# Tuning a minibinder against calmodulin

The target was calmodulin from Sarcocystidae.

Target sequence: MAEFQYLCKFCFTLMDEDGDGKVKVSQLGTMLRMLGQIWSYASILTVENELGNRPVTLDTFLRIAKQKRMEEAKARKKPISEQMMNMYGIPFDIGLSRDEINELKVCFDVFDPEGRGVCSVKDVSQVLSCLGEQLSPSDVEKLLALENLDRAEHLRFADFCAIFSRLQQ

Starting minibinder sequence: MTKKEMRDLILSRRDEKRAELTVMLEDIVRDNDGTEKNQPKPDAPVDQFVGIEFSFLLRSLYRASN

In silico complex, binder last:
Amino acid sequence: MAEFQYLCKFCFTLMDEDGDGKVKVSQLGTMLRMLGQIWSYASILTVENELGNRPVTLDTFLRIAKQKRMEEAKARKKPISEQMMNMYGIPFDIGLSRDEINELKVCFDVFDPEGRGVCSVKDVSQVLSCLGEQLSPSDVEKLLALENLDRAEHLRFADFCAIFSRLQQ
Amino acid sequence: MTKKEMRDLILSRRDEKRAELTVMLEDIVRDNDGTEKNQPKPDAPVDQFVGIEFSFLLRSLYRASN
Repeated sequence: MAEFQYLCKFCFTLMDEDGDGKVKVSQLGTMLRMLGQIWSYASILTVENELGNRPVTLDTFLRIAKQKRMEEAKARKKPISEQMMNMYGIPFDIGLSRDEINELKVCFDVFDPEGRGVCSVKDVSQVLSCLGEQLSPSDVEKLLALENLDRAEHLRFADFCAIFSRLQQ
Repeated sequence: MTKKEMRDLILSRRDEKRAELTVMLEDIVRDNDGTEKNQPKPDAPVDQFVGIEFSFLLRSLYRASN
């Protein structure tokens, strides 16, 4: 918990361009995702609207990030509803909140615009390999292997969620 | 590395990756859609994937500073 708080402060300090303790509301989503949090667009917009385009202070950023972290911790301990399981084809113990699942579905749909329920491992790997110097093609292969997907050609949404959950660990 | 240098790295990486991922995801949508009608807009997924890139970079810079 203390390390998370220091990481939040570090992130805020880097994004505070003017050094005045204030960051533009338009950067909130970026900062939260820089912490490794999975936020739906609707949830970011809700928080932004509550701020009314006022600048984000460190205290506000910390409270938002800590609340999300608590919600994620609760979700990891509780099974999701049977309705969610059936709707998305995911296991009851997925360890993701409703908001996280909804956002991951939006991302998954980019790879599956026809709604077939699967996406190409090649396409997902291409995107993942683009993400930073810390995630080489070899790292992507190892990540897939951890989920027993190293030989797969297609990912179901459950597989996609598992991969992205590991990226946040 | 100074705070200014770290921020400049983050911002330049953001602009570069946002542009790269936008093109990549648009191509993926086009390649996988049997019709071009009602294609999903990739803006929100782009921000999520850029966020993953930034989370790796932020943690790397944090560890290097501490």

Every structure and binding outcome described here was predicted by computation, and none was measured.

## 1. Mutant I28Y, P40L, F49V, F54M

In the starting binder, Ile28 touched target Phe111 and Asp123, while Pro40 had no lasting contact. Binder Phe49 sat among target Cys107, Phe111, Val127 and Phe164, and binder Phe54 met target Thr30 and Met34.

The modelled interaction got weaker, and no reliable binding pose emerged. Valine may have underfilled the hydrophobic pocket around position 49, but no single edit could be blamed.

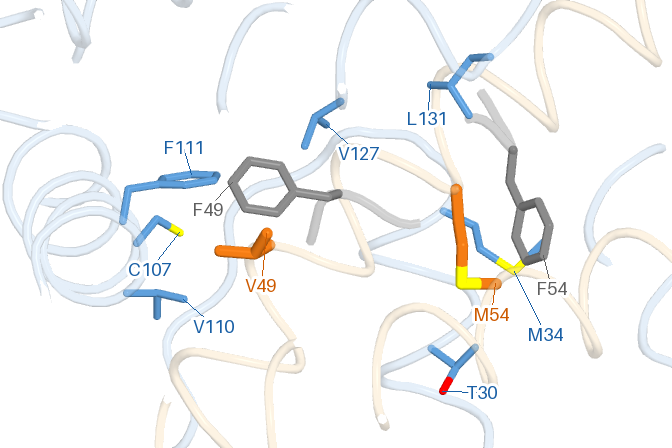
F49V and F54M near target Met34, Phe111 and Val127, with old side chains gray, new ones orange and target residues blue. Each close-up shows one of several predicted models, with close polar atoms joined by dashes; the text follows the consensus of the predictions, so the two can differ.

## 2. Mutant I28E

Binder Ile28, lying against target Phe111 and Asp123, became glutamate. The calculation disfavored this mutant and could not place it with confidence. A carboxylate probably suited neither the aromatic ring nor the acidic neighbor.

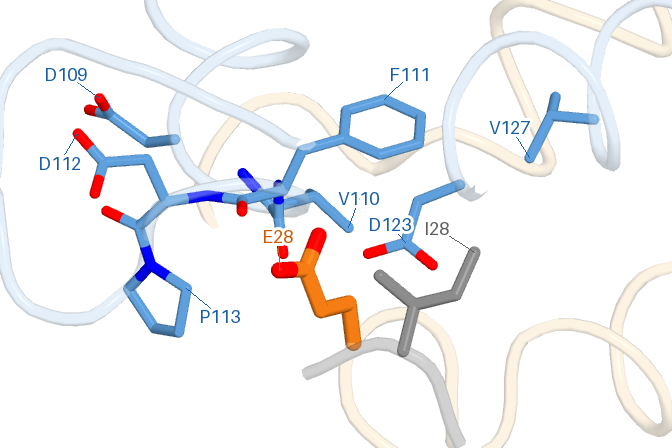
I28E laid onto the earlier design's pose, near target Phe111 and Asp123.

## 3. Mutant R13K

Binder Arg13 only grazed target Glu133. With lysine, the modelled interaction was essentially unchanged. The new residue held no steady contact, but there had apparently been little to lose.

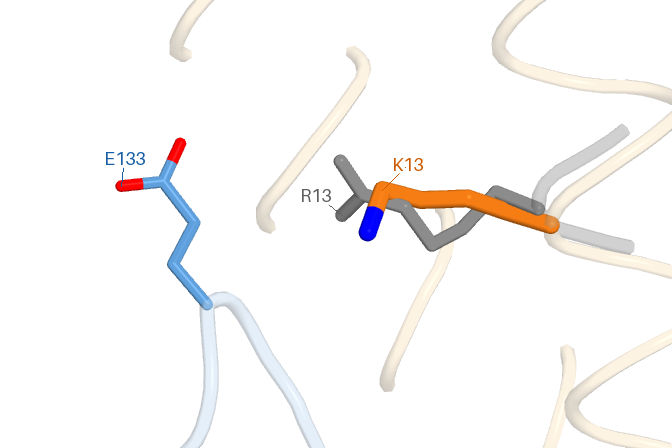
R13K beside target Glu133.

## 4. Mutant L11F, N32K, P40L, S55I

Binder Asn32 rested on target Pro113 and hydrogen-bonded to target Asp123. Binder Leu11 brushed target Met15, binder Ser55 skimmed target Arg33, Met34 and Gly36, and binder Pro40 had no stable partner.

Together, the edits weakened the modelled interaction and left the pose uncertain. Losing the asparagine's hydrogen bond was one possible cause among several.

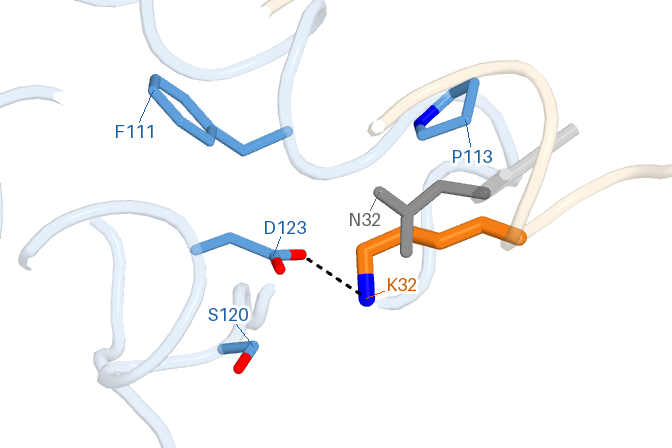
N32K near target Pro113 and Asp123.

## 5. Mutant N32W

Tryptophan replaced binder Asn32, the partner of target Pro113 and Asp123. The mutant was disfavored by the calculation, with no dependable pose. The bulky ring probably could not reproduce the small amide's fit and hydrogen bond.

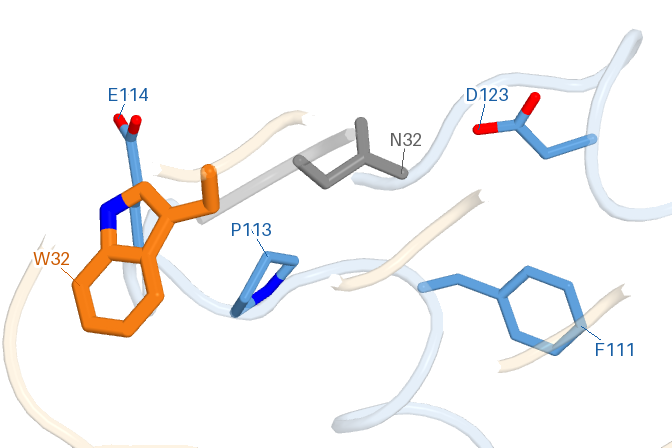
N32W near target Pro113 and Asp123.

## 6. Mutant R7H

Binder Arg7 lay along target Leu14 and Glu17. Histidine made the modelled interaction weaker, so the starting design remained the current lead. No trustworthy pose was available, but the shorter, mostly neutral side chain may have been unable to span both partners.

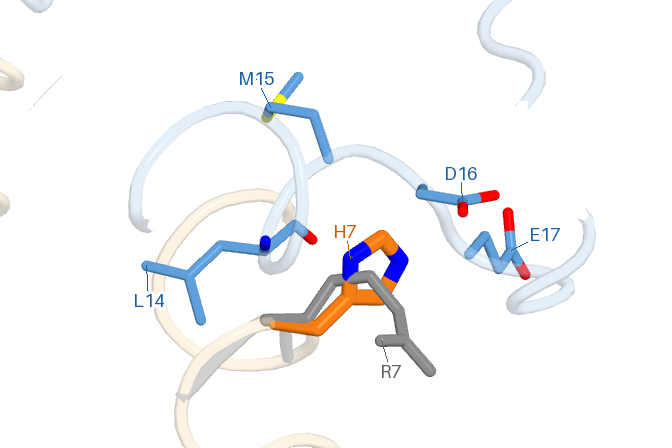
R7H beside target Leu14 and Glu17.

## 7. Mutant D33G

Asp33, in the binder's loop, touched target Pro113 and held its negative charge close to target Glu114. The modelled interaction got much stronger with glycine, and this mutant became the current lead.

Gly33 only brushed those two residues, while binder Phe49 gained contact with target Leu131 and binder Ser65 with target Phe10. Relief of charge repulsion was the likely reason, perhaps helped by glycine's backbone freedom.

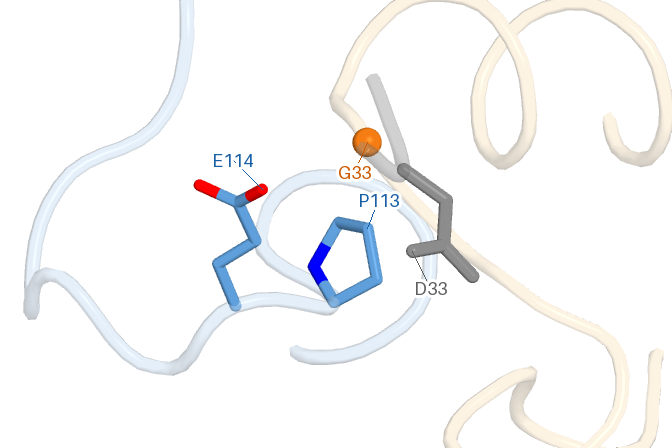
D33G beside target Pro113 and Glu114.

## 8. Mutant R7V, M24I, L61I, Y62M

In the current lead, Arg7 touched target Leu14 and formed a salt bridge with target Glu17. Binder Met24 lay across target Gln126, Val127 and Cys130. Binder Leu61 and Tyr62 shared target Phe10, with the tyrosine also reaching target Tyr6 and Leu7.

The calculation disfavored the combination. Binder Val7 lacked the salt bridge and Ile24 no longer reached target Val127, whereas binder Ile61 and Met62 kept the old partners. Shortening positions 7 and 24 may have been the costly part, though neither edit was tested alone.

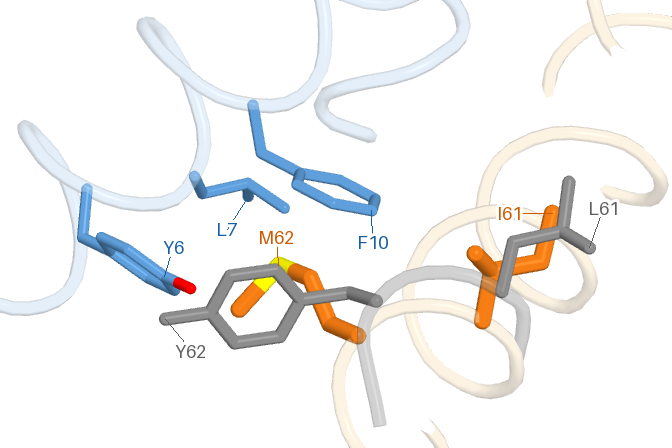
Y62M and L61I against target Tyr6, Leu7 and Phe10.

## 9. Mutant F54L

Phe54, on the binder's second helix, leaned on target Met34. Leucine was strongly favored by the calculation and joined D33G in the current lead.

Leu54 kept that contact, binder Ser55 now also settled against target Met34, and binder Ile10 reached target Leu14, although some contacts elsewhere were lost. The smaller hydrophobic side chain plausibly let its neighbors seat more closely.

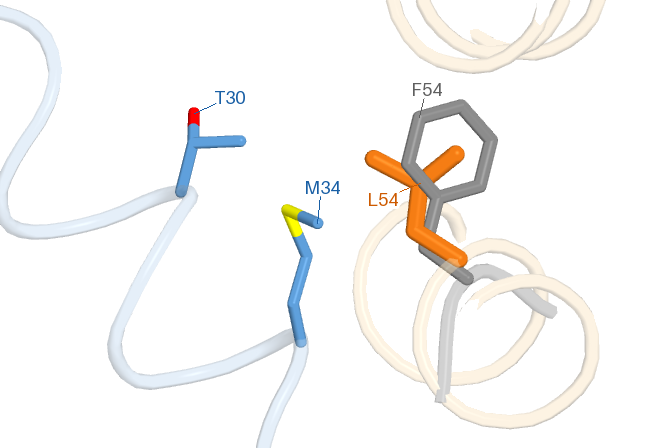
F54L near target Thr30 and Met34.

## 10. Mutant D31R, P42I, P45A, D47E

Binder Asp31 had no steady partner, while binder Pro42 and Asp47 grazed target Val110 and Arg33, respectively. Binder Pro45 touched target Val106, Cys107 and Val110. The modelled interaction got stronger, and all four edits entered the current lead.

Binder Arg31 formed a salt bridge with target Asp123 and a hydrogen bond with target Gln126. Binder Ile42, Ala45 and Glu47 rested on target Val110, Cys107 and Tyr41, respectively, and binder Lys41 gained target Val106 and Asp109. Both the new charge pair and the removal of prolines from a helix could have helped, but their shares were not separable.

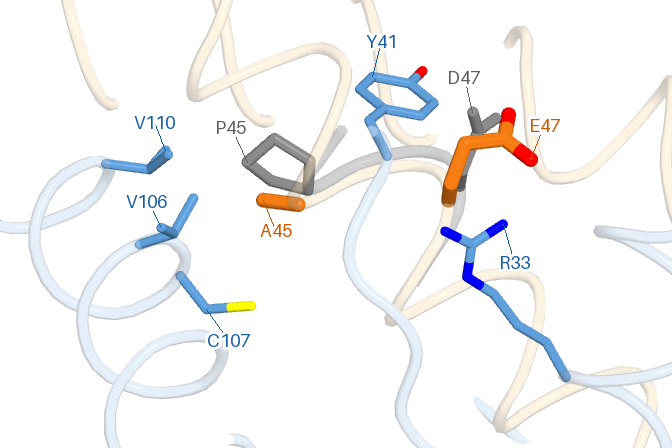
P45A and D47E near target Tyr41, Cys107 and Val110.

## 11. Mutant R7Y, D43T, L58I, R59M

Binder Arg7 hydrogen-bonded to the backbone of target Leu14 and touched target Met15 and Glu17. Binder Leu58 nestled among target Leu7, Phe10, Cys11 and Met34. Binder Asp43 skimmed target Tyr41, as binder Arg59 did target Leu35 and Gly36.

The calculation showed no real preference, so the current lead stayed. Binder Tyr7 hydrogen-bonded to target Glu17 instead, and binder Ile58 lost target Leu7 and Cys11, while binder Met59 picked up that leucine. Gains and losses may have cancelled.

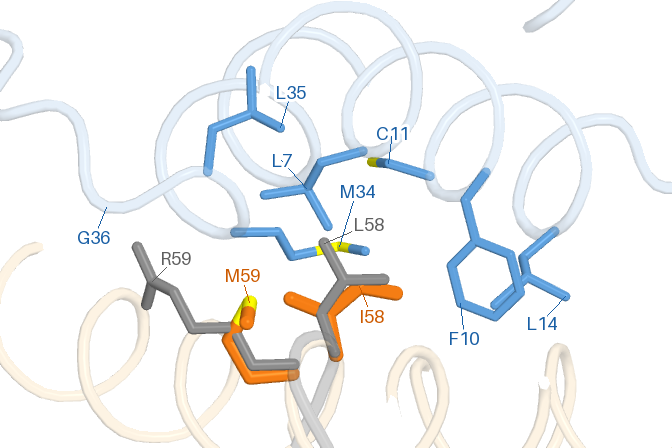
L58I and R59M near target Leu7, Phe10 and Met34.

## 12. Mutant R14P, E20R, A44I, L61Q

Binder Arg14 hydrogen-bonded to target Gln27 and Thr30. Binder Glu20, Ala44 and Leu61 touched target Cys130, Tyr41 and Phe10, respectively.

A weaker modelled interaction resulted. Binder Pro14 had no lasting contact, while the other new residues kept their partners and Ile44 added target Val106. Proline was the likeliest culprit, since it removed hydrogen bonds and could distort the first helix, but it was not isolated.

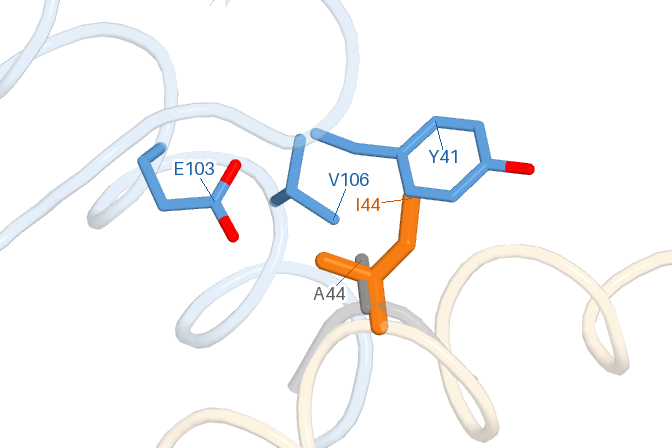
A44I near target Tyr41, Glu103 and Val106.

## 13. Mutant R7Y, M24W, G34L, L58Y

Binder Arg7 contacted target Leu14, Met15 and Glu17, and binder Met24 covered target Gln126, Val127 and Cys130. Binder Gly34 brushed target Pro113, and binder Leu58 met target Leu7, Phe10, Cys11 and Met34.

The modelled interaction held about level, and the edits were not kept. Binder Trp24 retained the methionine's partners, and Tyr58 hydrogen-bonded to the target backbone at Leu7 and Cys11. Contacts lost by binder Arg31 and Lys41 may have offset such gains.

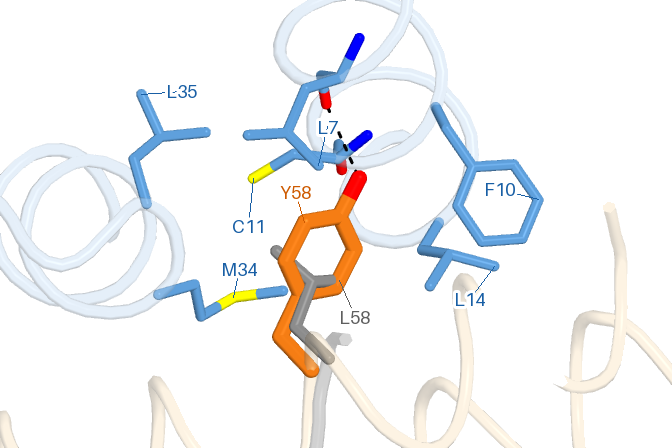
L58Y among target Leu7, Phe10, Cys11 and Met34.

## 14. Mutant V29S

Binder Val29 sat against target Val110 and Pro113. Serine was neither favored nor disfavored by the calculation. It only grazed both residues, suggesting that the valine's contacts contributed little.

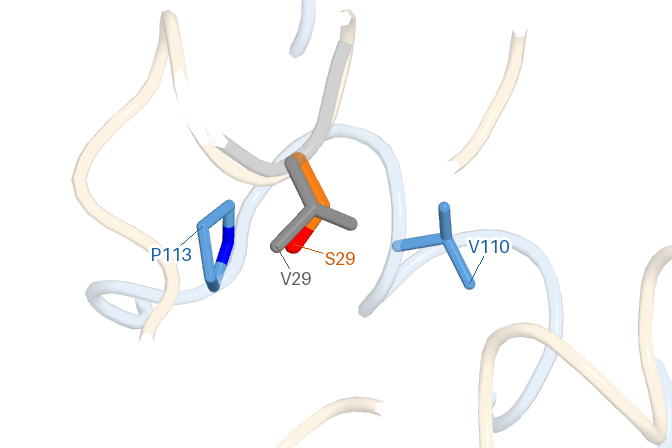
V29S beside target Val110 and Pro113.

## 15. Mutant M24Y

Tyrosine replaced binder Met24, which spanned target Gln126, Val127 and Cys130. The modelled interaction scarcely moved. The ring lost the valine but kept the other two partners, which apparently sufficed.

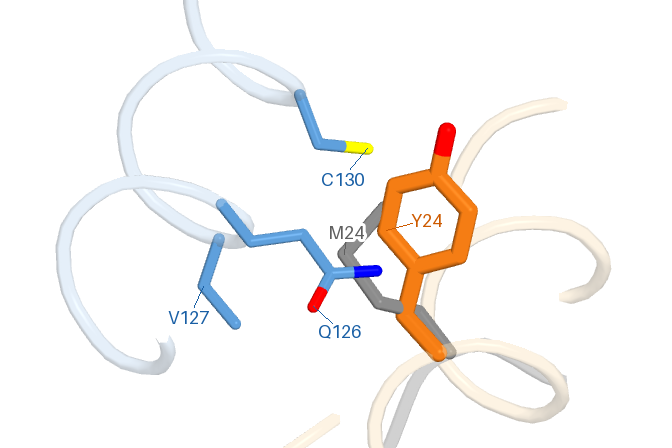
M24Y near target Gln126, Val127 and Cys130.

## 16. Mutant N38Q

Binder Asn38 made glancing contact with target Pro113. The calculation rated glutamine about equal. The longer side chain rested more fully on the proline, but binder Arg13 lost a salt bridge with target Glu133, possibly an even trade.

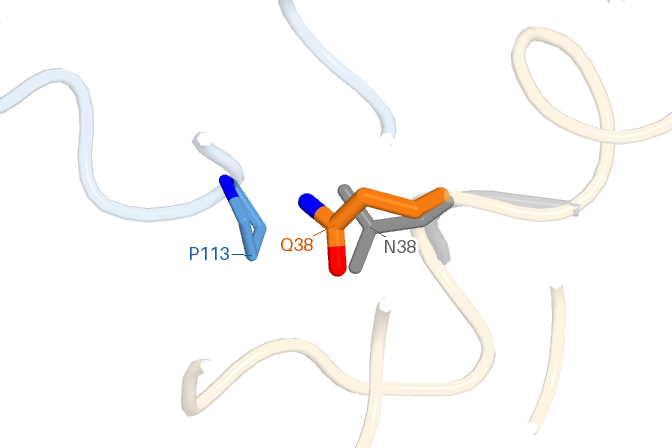
N38Q beside target Pro113.

## 17. Mutant D8E

Binder Asp8 had no persistent target contact. Glutamate left the modelled interaction much as it was. It too found no partner, which probably explained the result, although the salt bridge from binder Arg13 to target Glu133 again disappeared.

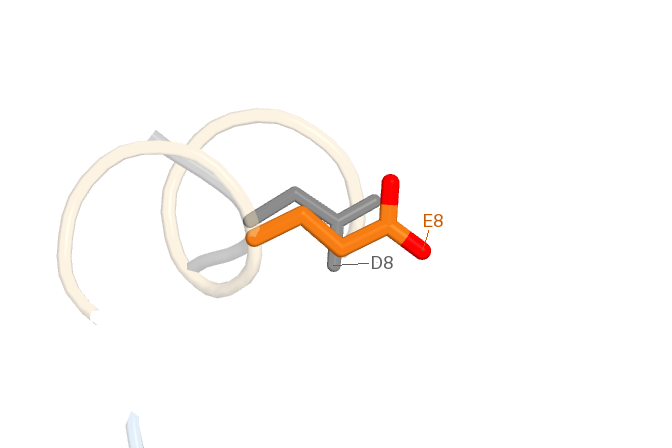
D8E, with no target residue close enough to be drawn.

## What the predictions favored against this target

The best design was mutant 10, which carried D31R, D33G, P42I, P45A, D47E and F54L. Its interface was confidently predicted, and its modelled interaction was much stronger than that of the starting design.

Final sequence: MTKKEMRDLILSRRDEKRAELTVMLEDIVRRNGGTEKNQPKIDAAVEQFVGIELSFLLRSLYRASN

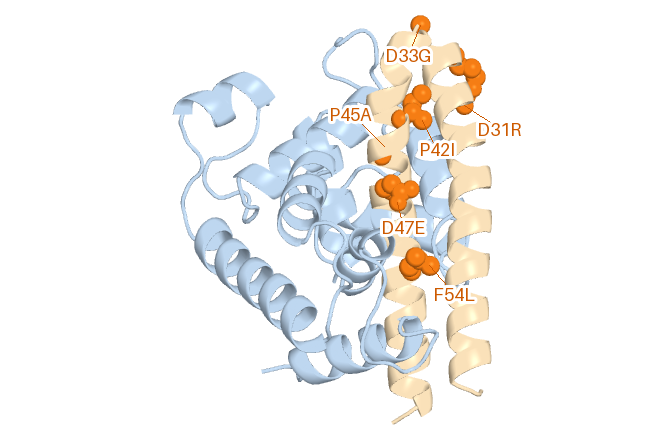
The whole final complex, with the target pale blue, the binder pale orange and side chains that differ from the start as orange spheres.

Two hydrophobic patches carried the modelled interface. Binder Ile28, Phe49 and Ile52 covered the region around target Phe111, Val127, Leu131 and Phe164. Binder Leu54, Leu58, Leu61 and Tyr62 covered target Leu7, Phe10 and Met34, with leucine strongly preferred to phenylalanine at position 54.

Around these patches, the predictions favored a binder with a long polar side chain such as arginine at 7, asparagine at 32 and glycine at 33. Arginine at 31, facing target Asp123, and a second helix without prolines at 42 and 45 were favored as part of a group. Binder positions 8, 13, 29 and 38 tolerated the substitutions tried, and 24 accepted aromatic rings.

The predictions argued against acidic residues at binder positions 28 and 33, near target Asp123 and Glu114, and against tryptophan at 32 or histidine at 7. On the less certain evidence of combined edits, they also discouraged shrinking binder Phe49 or replacing binder Arg14 with proline.